# A nanobody against an Idiomarinaceae DUF3135 protein

Target, a DUF3135 domain-containing protein from Idiomarinaceae: MNQPYYPVRNRRPQRERKPKPENLSYFEQAFSCLKQAPERIEILRENLAHYQQKKHLPKSAKAAITRFEYLLAVTEDPEEMERRVMEDSYEGRKFRQMPLLLKGLCPE

Starting nanobody: EVQLQASGGGLVQAGGSLRLSCAASRSDYEIFRMGWYRQAPGKQRELVASISIDGRTLYPDSVKGRFAISRDNAENTVYLQMNSLKPEDTAVYYCNTRVPFGLEFWGQGTQVTVSS

Computed backbone of the complex, before any changes:
């Protein structure tokens, strides 16, 4: 998974290559599948439960997990979930630090 | 790999009952959801009942109130109690399991035939 690249302060305005869209494309596809079959939200819950048993996760993974736990506590609407996770913001990028949480939402 | 062994099918008269069971082999994976699906000739496979590891159940309207799913987490076994059976319940019944990341494993199926 590609890590996002963020501009540093005081840079001249210059277009750098954005992070490859396949990371965002992965999340877009996952939410498309969830919108088509909302009962698959249970797979997301199962993936969260799987990782809650792990003792030694990177801080970025723990931050994503905590955010998804909170999100599921306040909504099950796939449209609202997608808006939050895909937001071009600090919080959206934190959600996206653990793509494995969405694995299995799309059928093979 | 989770291997599934289903049993309990057979022939029953309409209004009767059957109980299906399905045992899952030991696995390195947590079995988060177990369920039953059925397929009648010429029709698509459809969900009949599913139950999560924490006991949450899901039934389609066609069987709600007549079928009851339960599981024994210590034995990795799922049961389907089928009451008030109708000829339209005739099908091959398949059990399945779901482990992390949506990965599913399926049993061989057991025939249920409901005569009028």
């Amino acid at each position: 998974m590609n890590q996002p690249y963020y501009p540093v302060r005081n840079r001249r305005p210059q277009r750098e290559r954005k992070p490859k869209p396949e990371n965002l494309s992965y999340f877009e596809q996952a939410f498309s599948c969830l919108k088509q079959a909302p009962e698959r939200i249970e797979i997301l819950r199962e993936n969260l439960a799987h990782y809650q048993q792990k003792k030694h996760l990177p801080k970025s993974a723990k931050a994503a997990i905590t955010r998804f736990e909170y999100l599921l506590a306040v909504t099950e609407d796939p449209e609202e979930m997608e808006r939050r996770v895909m937001e071009d913001s600090y919080e959206g990028r934190k959600f996206r630090q653990m793509p494995l949480l969405l694995k299995g939402l799309c059928p093979e | 790999e989770v291997q599934l062994q289903a049993s309990g099918g057979g022939l029953v008269q309409a209004g009767g009952s059957l109980r299906l069971s399905c045992a899952a082999s030991r696995s390195d994976y947590e079995i988060f959801r177990m369920g039953w699906y059925r397929q009648a000739p010429g029709k698509q496979r459809e969900l009949v009942a599913s139950i999560s590891i924490d006991g949450r159940t899901l039934y389609p309207d066609s069987v709600k109130g007549r079928f009851a799913i339960s599981r024994d987490n210590a034995e990795n076994t799922v049961y389907l109690q089928m009451n008030s059976l109708k000829p339209e319940d005739t099908a091959v019944y398949y059990c399945n399991t779901r482990v992390p990341f949506g990965l599913e494993f399926w049993g061989q199926g057991t025939q249920v035939t409901v005569s009028s």

The site is a mostly helical surface of the target, running from the acidic Glu42 and Glu46 through Asn47, His50 and Tyr51 to Gln53, with Lys103 in a nearby loop. At the start, binder Arg56 in CDR2 forms a salt bridge with target Glu42, while binder Arg33 in CDR1 and Arg98 in CDR3 pair with target Glu46. Binder Glu30, Phe32, Pro100 and Phe101 gather around target His50.

Residues are numbered sequentially along each chain, not by an antibody scheme. All structures and binding changes here are computed, not measured. Each mutant is built on and compared with the current lead, initially the starting nanobody.

## CDR1 and its neighbours along the helix

With F32I in CDR1, is binding to the target tightened or loosened?

Prediction: Tightened, by the look of it. Binder Phe32 lies against target Glu46, Ala49 and His50, whereas Ile32 touches only Glu46. Binder Arg33 now also packs against that glutamate, and binder Glu30 loses its hydrogen bond to target Gln53. Removing the bulky ring may let the neighbouring arginine settle closer to its acidic partner. F32I is carried forward.

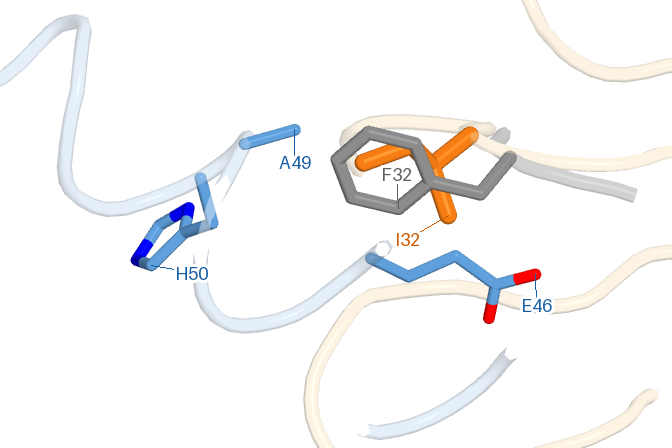
F32I beside target Glu46, Ala49 and His50, with the old side chain in gray, the new one in orange and target residues in blue. Here and below, any dashes link polar atoms that lie close in one sampled model; some don't hold up in repeat predictions, and the text doesn't count them.

Relative to the current lead, is the I32L/L58M mutant a tighter or a looser binder?

Prediction: Tighter. Binder position 32 still rests on target Glu46, and position 58, in CDR2, still rests on target Glu42. Binder Arg33 gains packing against Glu42, while binder Phe101 gives up its contact with target His50. The reshaped side chains may fit better around the salt bridges, though neither can be credited alone. Both join the lead.

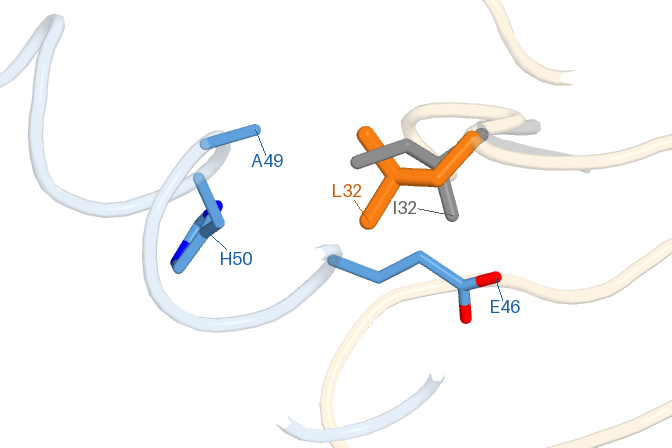
I32L with target Glu46, Ala49 and His50.

Is E30T, in CDR1, best classed as affinity-enhancing, affinity-reducing or neutral?

Prediction: Neutral. Binder Glu30 hydrogen-bonds to target His50, while the shorter threonine only grazes target His50 and Gln53. Binder Leu32 picks up a contact with the histidine, which may offset the lost bond. The lead is unchanged.

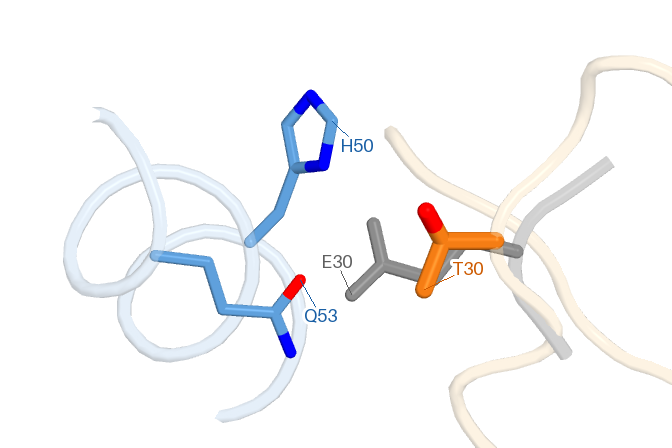
E30T with target His50 and Gln53.

Is L32V/R56K likely to strengthen binding?

Prediction: No, it probably weakens it. Binder Val32 still meets target Glu46, but binder Lys56 finds no lasting partner. The salt bridge to target Glu42 disappears, as does a potentially repulsive approach to target Arg45. Binder Arg33 also stops packing against Glu42, although binder Phe101 regains target His50. Lysine keeps the charge but lacks arginine's reach and broad hydrogen-bonding head, which may explain the loss; the smaller valine could also contribute. Neither is kept.

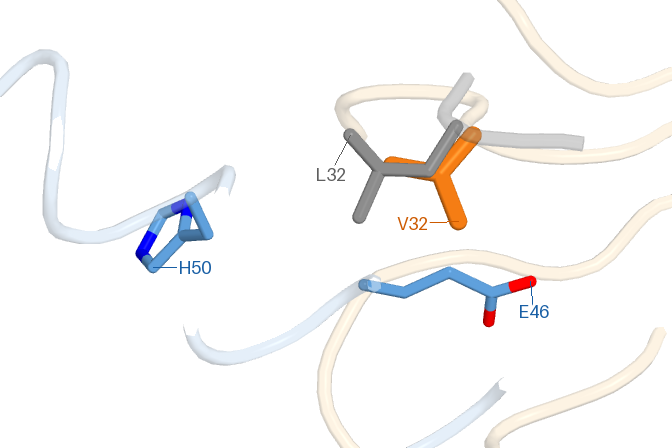
L32V with target Glu46 and His50.

Is E30T/P100A better, worse or the same as the current lead for binding the target?

Prediction: Better. Binder Thr30 hydrogen-bonds to target Gln53, replacing the glutamate's bond to target His50. In CDR3, Ala100 sits against that histidine as proline did. Since E30T alone is neutral, the gain points to P100A, by itself or in cooperation with the threonine. The contacts do not show why, but removing proline's ring may let the loop relax. This mutant becomes the lead.

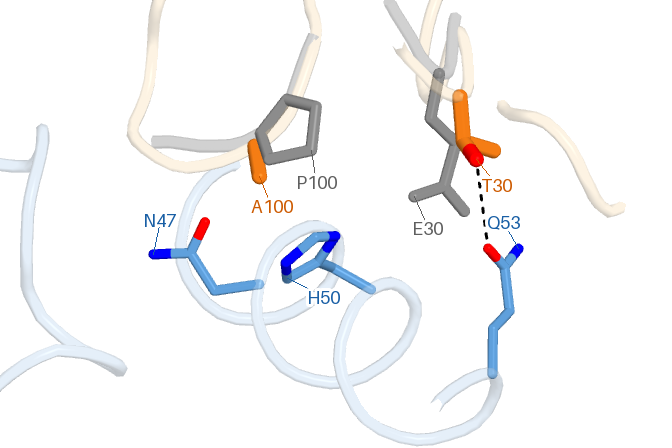
P100A and E30T with target Asn47, His50 and Gln53.

## The acidic patch and the surface around target His50

Does R33Y/F101K tighten or loosen binding?

Prediction: It appears to loosen it greatly. In the lead, binder Arg33 packs against and forms salt bridges with target Glu42 and Glu46. Binder Phe101 nestles among target Asn47, Tyr51, Leu100 and Lys103, with a backbone hydrogen bond to Asn47. The mutant cannot be placed reliably on the target, so its contacts are unknown. Tyrosine removes a positive charge from beside the acids, and lysine brings one to a partly hydrophobic site that already holds a lysine. Either could be damaging, and both are dropped.

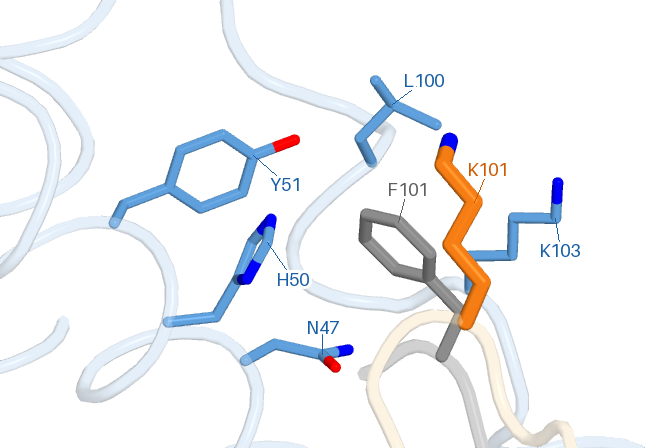
F101K, laid onto the earlier design's pose, with target Asn47, His50, Tyr51, Leu100 and Lys103.

Compared with the current lead, does the CDR3 mutant R98H bind more tightly or more loosely?

Prediction: Much more loosely. Binder Arg98 lies along target Ile43 and forms a salt bridge with target Glu46. Histidine touches and hydrogen-bonds to Glu46, but it is shorter and mostly uncharged, and keeps neither original interaction. Binder Arg33 loses its packing against both target glutamates, while binder Leu32 gains target Ala49 and His50. A hydrogen bond seems a poor replacement for arginine's charge and length here. Arg98 stays.

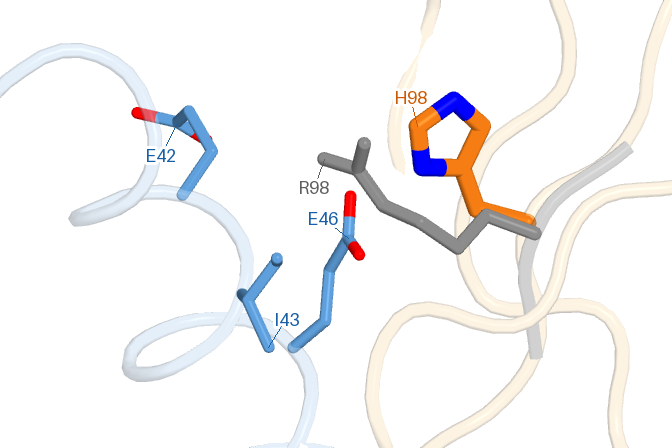
R98H with target Glu42, Ile43 and Glu46.

How should L32G be classified: affinity-enhancing, affinity-reducing or neutral?

Prediction: Affinity-reducing. Without a side chain, binder position 32 hardly reaches target Glu46. Binder Arg33 trades its salt bridge with that residue for a backbone hydrogen bond and no longer packs against either target glutamate. New contacts from binder Thr30 to target Ala49 and His50 do not make up the difference. Together with F32I, this suggests that a medium-sized aliphatic side chain best supports Arg33. The lead keeps Leu32.

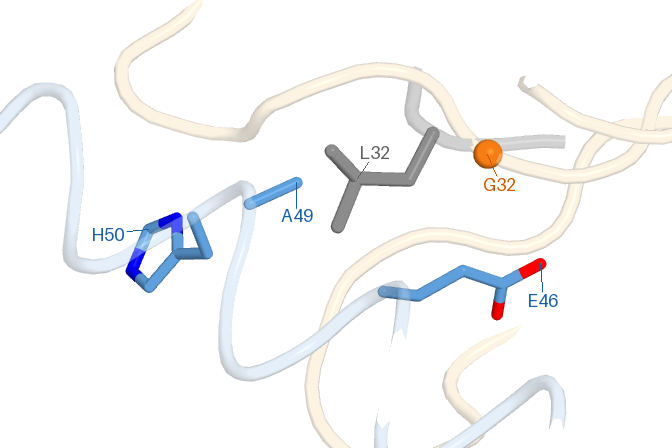
L32G with target Glu46, Ala49 and His50.

Should T30E/A100G be expected to strengthen binding?

Prediction: No, it probably weakens it a great deal. Binder Glu30 merely brushes target Gln53, where threonine made a hydrogen bond. Binder Gly100 loses alanine's contact with target His50 and only skims target Asn47, although binder Phe101 now touches the histidine. Glutamate and threonine perform alike when position 100 is proline, so glycine is the likelier cause. Alanine may offer a useful middle ground, less constrained than proline and less floppy than glycine. The lead stands.

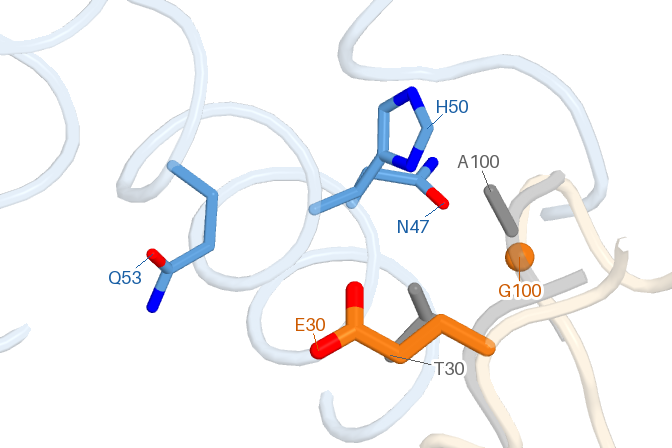
T30E and A100G with target Asn47, His50 and Gln53.

For binding the target, is R98Y/F101Y better than the current lead, worse or the same?

Prediction: Far worse. No dependable bound arrangement emerges, so new contacts cannot explain the result. Tyrosine at binder position 98 cannot reproduce the salt bridge to target Glu46, a plausible cause given R98H. At binder position 101 it adds a hydroxyl to the ring beside target Tyr51, an effect this pair cannot separate. Neither substitution is adopted.

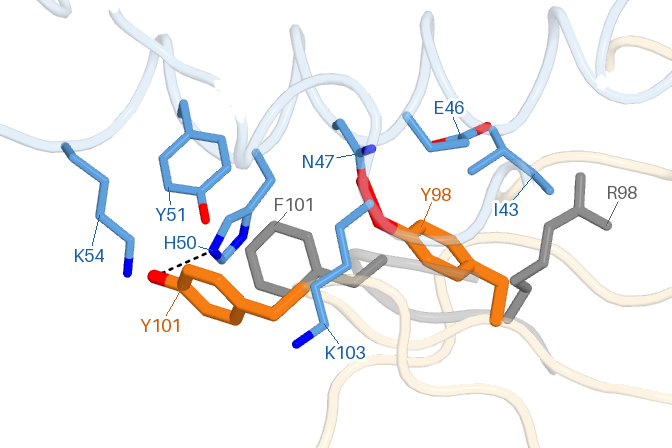
F101Y and R98Y with target Ile43, Glu46, Asn47, His50, Tyr51, Lys54 and Lys103.

## CDR2 and CDR3 across the site

With I53Q in CDR2, is binding tightened or loosened?

Prediction: Seemingly neither. Whether isoleucine or glutamine, binder position 53 makes only glancing contact with the target's Gln53, which may be why polarity matters little there. Binder Met58 loses its packing against target Glu42 at no evident cost. The lead retains Ile53.

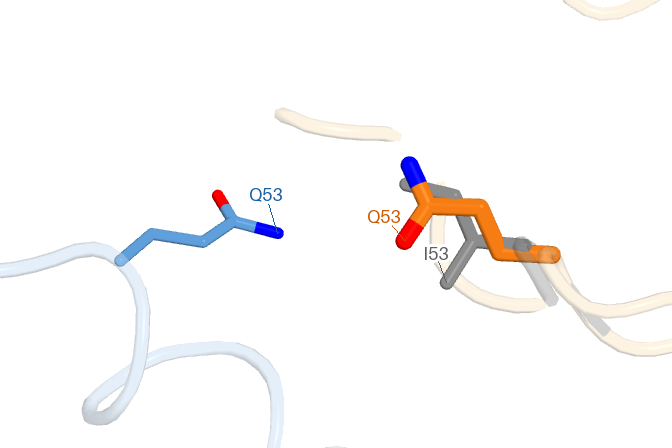
Binder substitution I53Q with the target's Gln53.

Is M58V/R98T a tighter or a looser binder than the current lead?

Prediction: Far looser. Binder Val58 no longer holds contact with target Glu42. Binder Thr98 scarcely reaches target Glu46, losing both the salt bridge and the packing on target Ile43. As in R98H, binder Arg33 stops packing against the glutamates and binder Leu32 gains target Ala49 and His50. Binder Phe101 also loses target Leu100. The recurring pattern suggests that Arg98 helps seat the whole interface, though valine may add to the damage. Both are discarded.

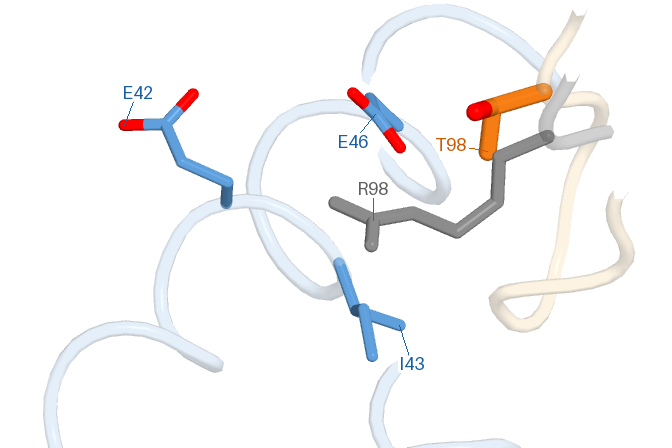
R98T with target Glu42, Ile43 and Glu46.

Does R56K/G102D count as affinity-enhancing, affinity-reducing or neutral?

Prediction: Strongly affinity-reducing. In CDR3, Gly102 only skirts the target, whereas Asp102 forms a salt bridge with target Arg40 and presses against target Ile43 and Gly104. Binder Asp28 gains a backbone hydrogen bond to target Lys54, and binder Arg98 and Phe101 gain packing on target Glu46 and His50, respectively.

However, binder Lys56 again fails to hold target Glu42, binder Arg33 loses its salt bridge and packing there too, and binder Thr30 loses its bond to target Gln53. Both mutants containing R56K fare poorly, which suggests that engaging Glu42 matters more than these added contacts, although neither isolates the lysine. The lead is unchanged.

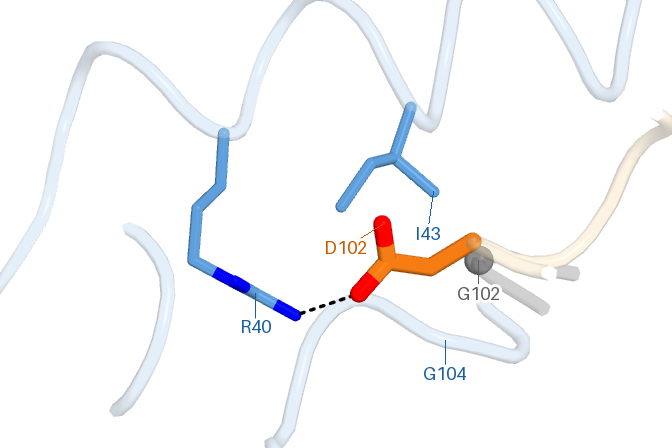
G102D with target Arg40, Ile43 and Gly104.

Is M58I likely to make binding stronger?

Prediction: No, it is probably neutral. Binder Ile58 rests against target Glu42 as methionine does, and the other contacts hold. Either hydrophobic side chain can presumably cover the glutamate's nonpolar stem. Met58 remains in the lead.

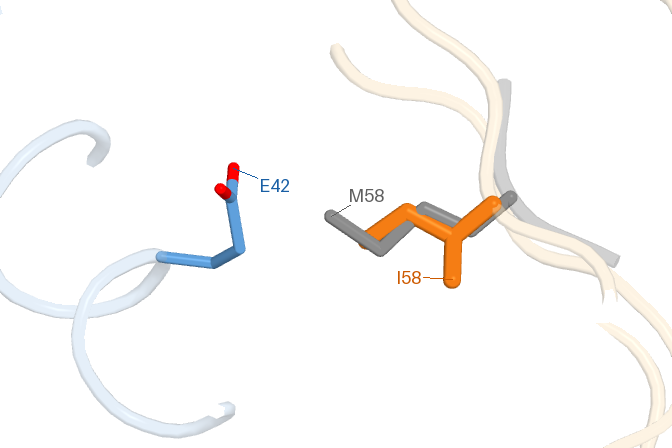
M58I with target Glu42.

Does T30R/F101Y bind better than the current lead, worse or the same?

Prediction: About the same. Binder Arg30 packs against target Gln53 instead of hydrogen-bonding to it, and bonds to the backbone of target Ala49. Binder Tyr101 keeps all of phenylalanine's contacts and adds a hydrogen bond to target Tyr51. Such a bond may gain little because it replaces bonds to water. Unless the two effects cancel, both substitutions are tolerated, which further implicates R98Y in the R98Y/F101Y result. Neither is carried forward.

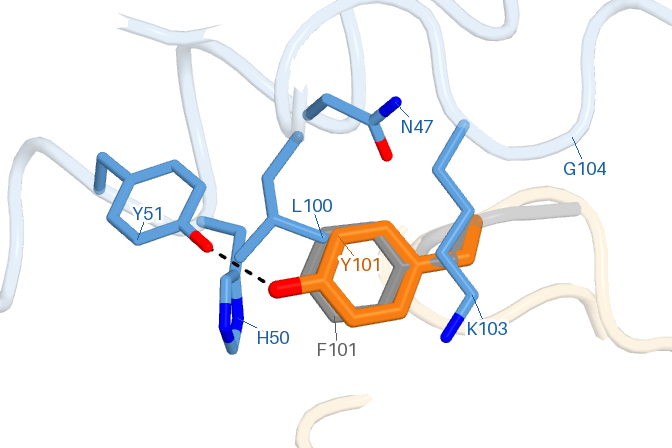
F101Y with target Asn47, His50, Tyr51, Leu100, Lys103 and Gly104.

With A100H/F101Q, is the hold on the target tightened or loosened?

Prediction: Loosened sharply, it seems. The mutant has no trustworthy modelled position from which to read contacts. Histidine may be too bulky where binder Ala100 meets target His50, and glutamine lacks the flat hydrophobic face that binder Phe101 offers to target Tyr51 and Leu100. Either or both could be responsible, and the lead stays as it is.

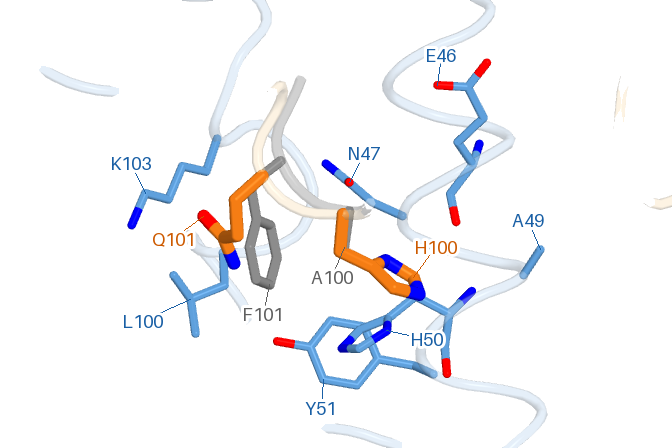
F101Q and A100H, laid onto the earlier design's pose, with target Glu46, Asn47, Ala49, His50, Tyr51, Leu100 and Lys103.

## The whole interface

The best design carries E30T/F32L/L58M/P100A relative to the start. It is predicted to bind far better than the starting nanobody, and its interface is modelled with confidence.

Its sequence: EVQLQASGGGLVQAGGSLRLSCAASRSDYTILRMGWYRQAPGKQRELVASISIDGRTMYPDSVKGRFAISRDNAENTVYLQMNSLKPEDTAVYYCNTRVAFGLEFWGQGTQVTVSS

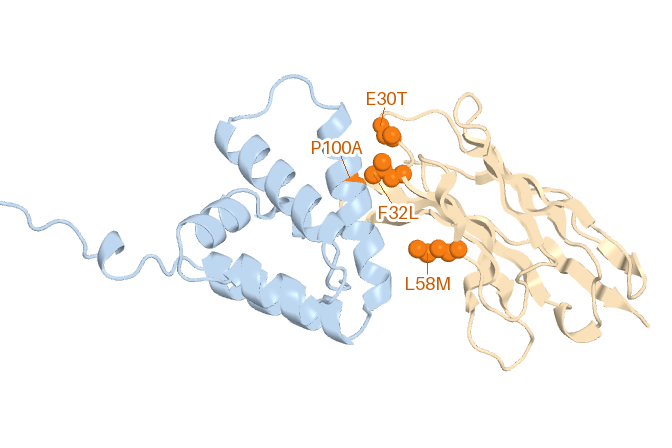
The final complex, with the target in pale blue, the binder in pale orange and the side chains that differ from the start as orange spheres.

The predictions favor a binder that meets target Glu42 and Glu46 with arginines at positions 33, 56 and 98. The case is clearest for Arg98, whose replacement alone is very costly; the other two are changed only alongside another substitution. They also favor an aromatic ring at binder position 101, phenylalanine or apparently tyrosine, set among target Asn47, Tyr51, Leu100 and Lys103.

Around these anchors, the favored binder has a medium aliphatic residue at 32, leucine or isoleucine, and a small alanine at 100 against target His50. Methionine and isoleucine serve alike at binder position 58, and positions 30 and 53 allow some variety.

The predictions argue against glycine at binder position 32 and probably at 100, against shorter or uncharged replacements for the arginines, and, less directly, against nonaromatic polar residues at 101. They also disfavor gaining contacts at the rim at the expense of the salt bridges to the target's acidic patch.